User: The target is Ribonuclease VapC from Actinomycetota, possibly just one domain of it: MRVLVDTSVWSLALRRKHDVESQAVKLLTEYIESGEQVFVIGIILQEILSGVTSIKLFNQLIDHLAAFPIIDLYENDFIEAARLRNTCKKQGIQIGTIDALIAAVCIKHDLPLLSLDEAFKAIANFLPLQLISADS

The starting binder is a nanobody: QVQLQESGGGLVQAGGSLRLSCAVSGITSNILFGYWYRQAPGKQRELVAIISPFGTPKYADSAKGRFTISRDNTKNTVYLQMDNLKPEDTAVYYCNALIDDDDYWGQGTQVTVSS

What does the site look like?

Advisor: The target's helices offer hydrophobic side chains, including W10, L14, L28, I32, L57 and L61, beside the more polar K56, Q60 and H64. Its loops at R15 to D19 and G51 to S54 lie nearby. Numbering is sequential along each chain, without an antibody scheme. Every structure and outcome here is computed, and none is measured.

User: Binder I50, in CDR2, grazes the target's Q60 and H64. Is binding lower or higher after I50L?

Advisor: Lower, by prediction. The leucine grazes only Q60, while binder T56 picks up H64. Such small shifts don't explain the loss.

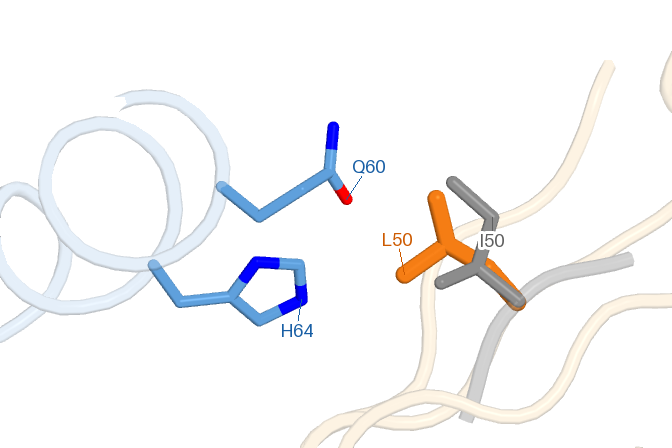
I50L beside target Q60 and H64, with the old side chain gray, the new one orange and target residues blue. Throughout, dashed lines are the polar contacts of just the one model drawn; the text goes by what most predictions agree on, which may be fewer bonds.

User: Binder D103, in CDR3, rests against target K56 and forms a salt bridge with it. How does D103Y affect affinity?

Advisor: Predicted affinity decreases. Tyrosine still touches K56, but the salt bridge goes, as does the hydrogen bond from binder N96 to that lysine. New contacts elsewhere apparently cannot replace these polar partners.

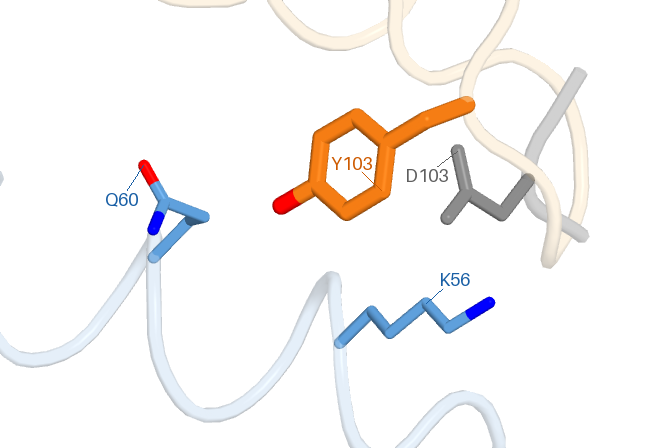
D103Y with target K56 and Q60.

User: Binder Y35, in CDR1, lies against target K56 and Q60 and hydrogen-bonds to Q60. Would Y35R make the binder better?

Advisor: Probably not; it looks unchanged in the prediction, so Y35 stays. Arginine only brushes Q60, and binder N96 and D101 each lose a hydrogen bond. Added packing against target L61, H64 and L65 may compensate.

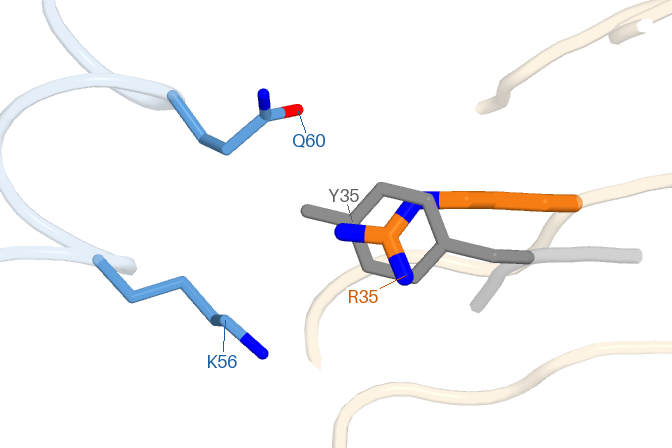
Y35R with target K56 and Q60.

User: Binder F54, in CDR2, nestles among target W10, A13, L14, L28 and I32. Is F54P a gain-of-affinity mutation?

Advisor: No, it reduces predicted affinity. The mutant has no reliable pose, so its contacts are unknown. Proline is probably too small to fill this hydrophobic pocket, and it also constrains the backbone.

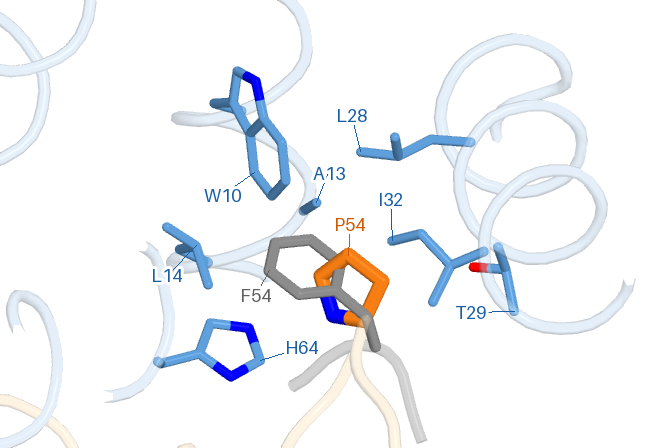
F54P with target W10, A13, L14, L28, T29, I32 and H64.

User: Binder L98, in CDR3, sits against target K56 and L57. L98K: keep or toss?

Advisor: Toss; predicted binding worsens, and no trustworthy arrangement emerges. Lysine would put a positive charge beside K56 and cover L57 less well, which plausibly accounts for it.

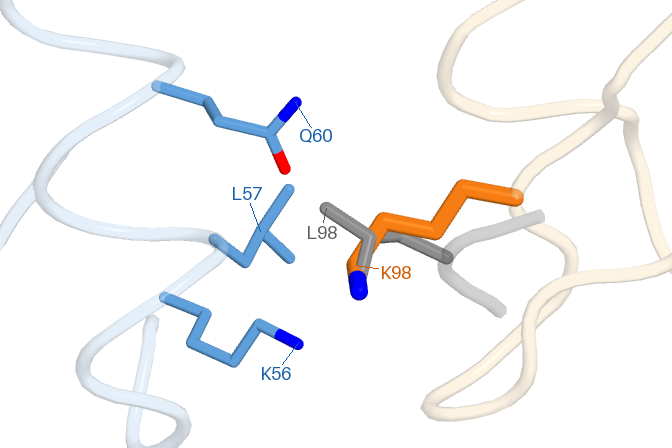
L98K with target K56, L57 and Q60.

User: Binder L32, in CDR1, contacts target L14 and L57. Does L32D lower or raise binding?

Advisor: It lowers predicted binding, and the binder cannot be placed with confidence. Burying a carboxylate between two leucines probably means stripping away its water with nothing to pair it with.

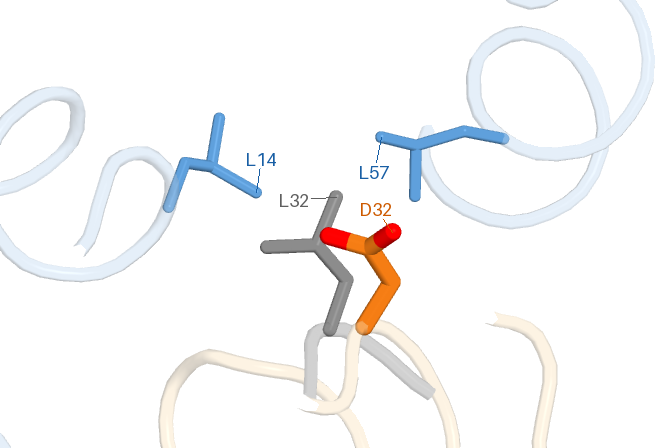
L32D with target L14 and L57.

User: Binder D101, in CDR3, touches target T53 and S54 and hydrogen-bonds to T53. Evaluate the effect of D101N.

Advisor: Predicted affinity increases, and this mutant becomes the running best. Asparagine keeps a hydrogen bond to T53, adds bonds to the backbone of T53 and S54, and packs against target V52 and T53. Its amide can donate hydrogen bonds as well as accept them, which likely suits a loop with exposed backbone better than aspartate does.

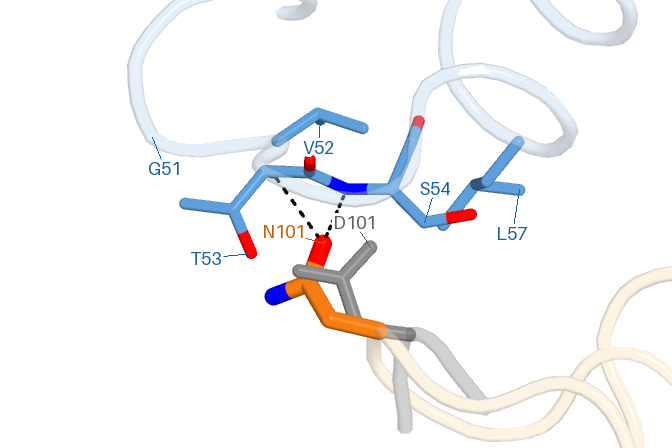
D101N with target G51, V52, T53, S54 and L57.

User: Binder S29, in CDR1, just skims target R16 and K17. Would S29L improve the running best?

Advisor: Probably, yes: predicted binding improves, and the mutation joins D101N. Leucine touches target R15 through H18 only lightly. The clearer change is in the binder's framework, where N73 and T74 gain backbone hydrogen bonds to H18 and N76 packs against it. Leucine may work indirectly, by settling this target loop against the nanobody.

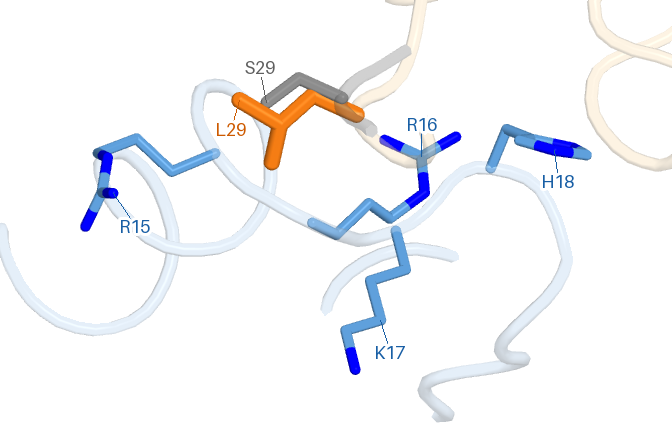
S29L with target R15, R16, K17 and H18.

User: Binder K58, in CDR2, forms a salt bridge with target D63. Does K58L gain affinity?

Advisor: No, predicted affinity falls sharply. Leucine makes no stable contact with the target, and the bonds from binder N73 and T74 to H18 also vanish. The charge pair may help hold the whole binder in position.

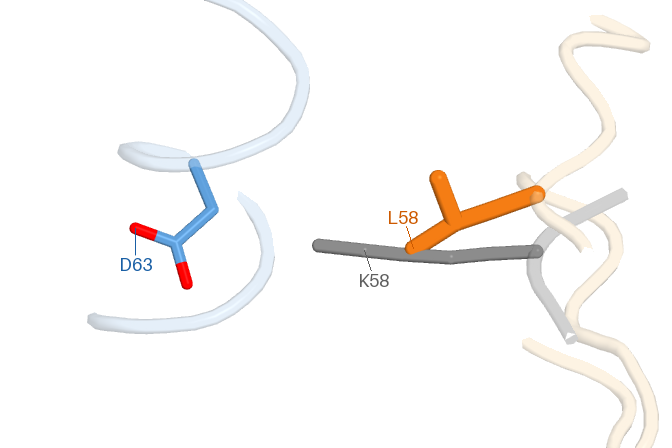
K58L with target D63.

User: Binder Y35 still contacts target K56 and Q60, with its hydrogen bond to Q60. Keep or toss Y35E?

Advisor: Toss; binding is predicted to worsen. Glutamate bridges to K56 and still bonds to Q60, but binder K58 loses its bridge to target D63. Since arginine is tolerated here, losing the ring is an unlikely explanation by itself. The new charge pair may come at the expense of an existing one.

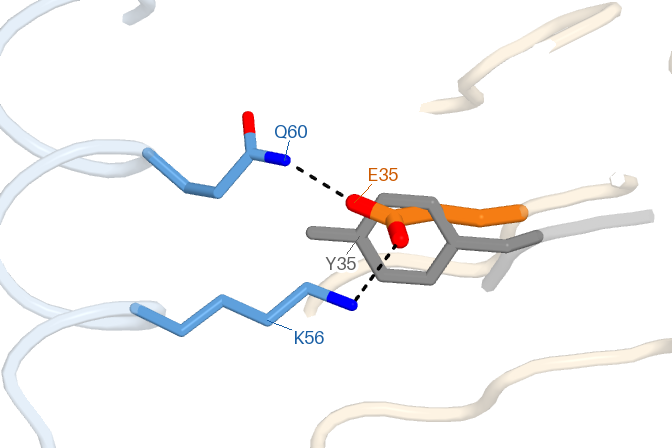
Y35E with target K56 and Q60.

User: Binder L29 lightly touches target R15 through H18. Is binding lower or higher after L29K?

Advisor: Predicted binding is lower. Lysine skims the same residues, but binder N30 stops packing against R16, and N73 and T74 lose their bonds to H18. A positive charge probably sits poorly beside this basic loop.

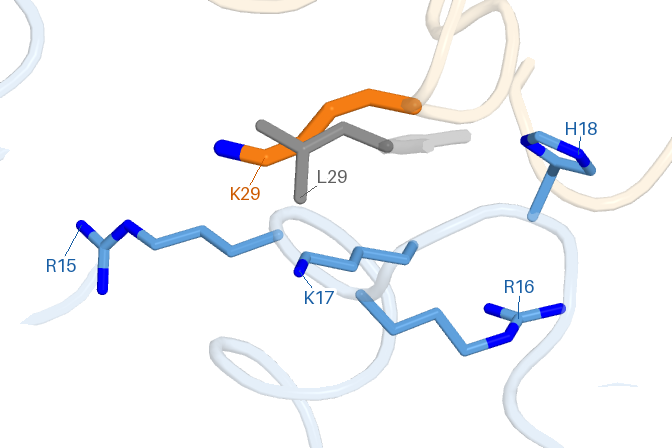
L29K with target R15, R16, K17 and H18.

User: Binder F33, in CDR1, packs against target L57, Q60, L61 and H64. What does F33Y do to affinity?

Advisor: Predicted affinity decreases greatly, with no dependable pose. The only addition is a hydroxyl, which suggests that the ring's tip has no spare room or no polar partner.

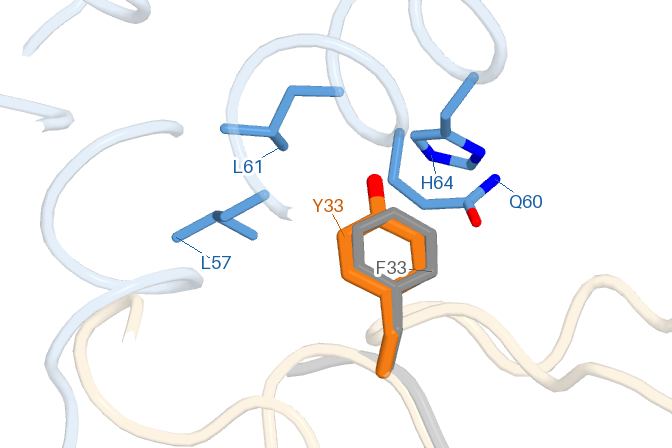
F33Y, laid onto the earlier design's pose, with target L57, Q60, L61 and H64.

User: Back to binder L29 and its glancing contact with target R15 through H18. Would L29G make the binder better?

Advisor: Probably not; the prediction looks worse. Glycine no longer reaches R15, binder N30 loses its packing and backbone bond with R16, and N73 loses its bond to H18. With serine and lysine also trailing leucine, a sizeable nonpolar side chain seems to support the neighboring contacts best.

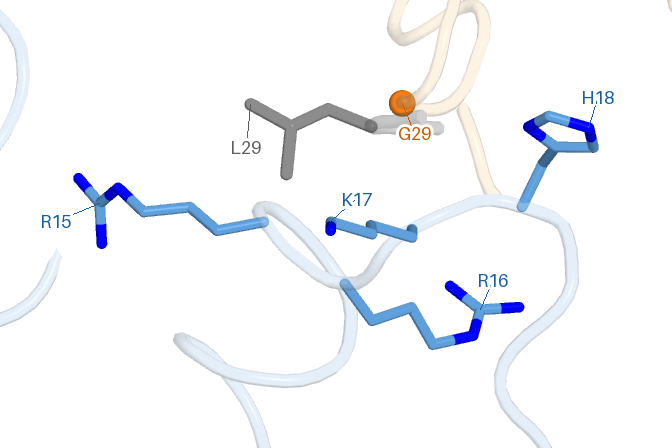
L29G with target R15, R16, K17 and H18.

User: Binder L32 still lies against target L14 and L57. Is L32I a gain-of-affinity mutation?

Advisor: Yes, predicted affinity improves, and the running best now carries it with S29L and D101N. Isoleucine contacts the same leucines, while binder N30 gains a hydrogen bond to the backbone of target R16. Branching closer to the backbone may adjust CDR1 while preserving the hydrophobic fit.

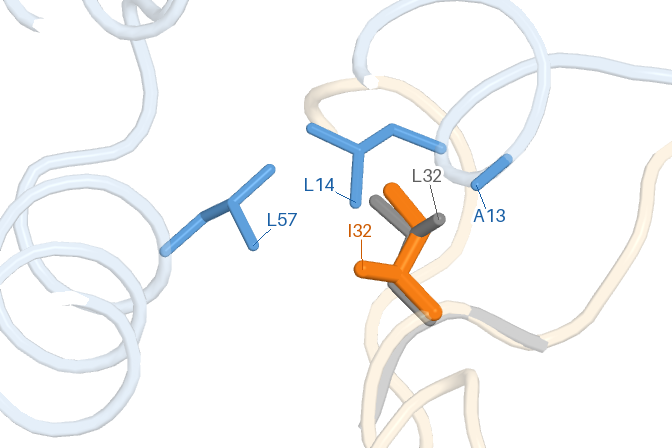
L32I with target A13, L14 and L57.

User: In the running best, binder F54 touches target W10, A13, L28, T29, I32 and H64. F54Y: keep or toss?

Advisor: Toss; predicted binding becomes much worse. Tyrosine adds a hydrogen bond to the backbone of W10 but loses T29, and binder N101 slips off target V52. That bond probably fails to repay the cost of fitting a hydroxyl into a nonpolar pocket.

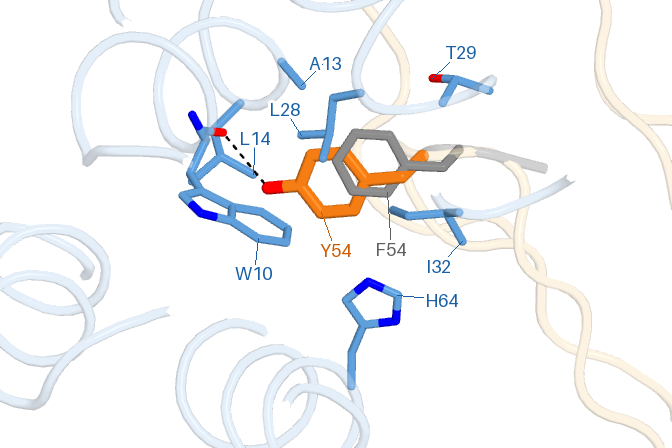
F54Y with target W10, A13, L14, L28, T29, I32 and H64.

User: Binder I32 rests on target L14 and L57. Does I32R lower or raise binding?

Advisor: It lowers predicted binding by a wide margin. Arginine touches both leucines and bonds to the backbone of L14, but binder N30 loses hydrogen bonds to the backbone of target A13 and R16, and binder F54 loses target L28. As with aspartate, a charge seems unsuited to this spot, and the extra bulk may displace its neighbors.

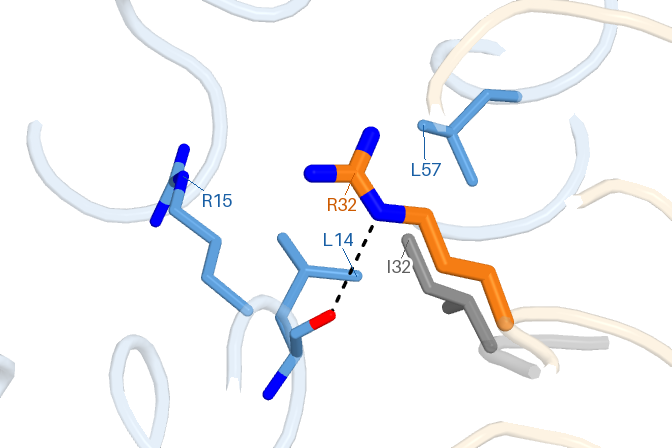
I32R with target L14, R15 and L57.

User: Which design is best overall?

Advisor: The one carrying S29L, L32I and D101N. It is predicted to bind far better than the starting nanobody, and its interface is modelled with confidence.

Its sequence is: QVQLQESGGGLVQAGGSLRLSCAVSGITLNIIFGYWYRQAPGKQRELVAIISPFGTPKYADSAKGRFTISRDNTKNTVYLQMDNLKPEDTAVYYCNALIDNDDYWGQGTQVTVSS

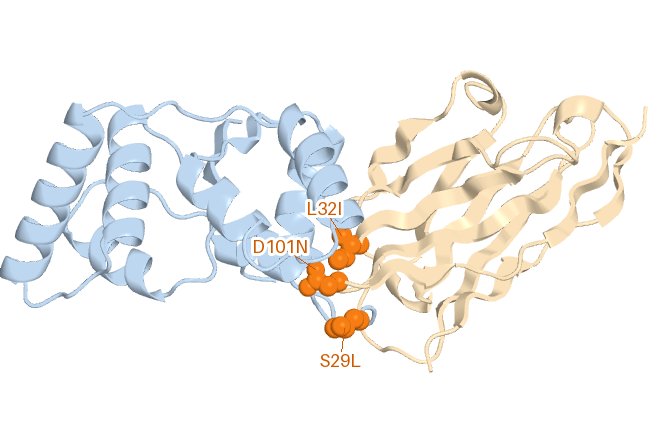
The whole final complex, with the target pale blue, the binder pale orange and the side chains that differ from the start as orange spheres.

User: What does this target want from a binder?

Advisor: The predictions favor a closely fitted hydrophobic center. That means phenylalanine at binder 54 for the pocket around target W10 and L28, phenylalanine at 33 against L57 and L61, isoleucine at 32 against L14 and L57, and leucine at 98 beside K56 and L57.

Around that center, they favor asparagine at binder 101 for the backbone of the target's G51 to S54 loop, and aspartate at 103 for K56. Lysine at binder 58 appears important, although its bridge to D63 is not among the final design's main contacts. Leucine at binder 29 seems to help N30 and the framework engage target R16 and H18. Isoleucine is preferred to leucine at binder 50, while 35 accepts tyrosine or arginine but does worse with glutamate.

They disfavor charges at binder 32, lysine at 29 or 98, glycine at 29, proline at 54 and a hydroxyl on either central phenylalanine. A new hydrogen bond or salt bridge is no assurance of better predicted binding, especially when established contacts are lost along with it.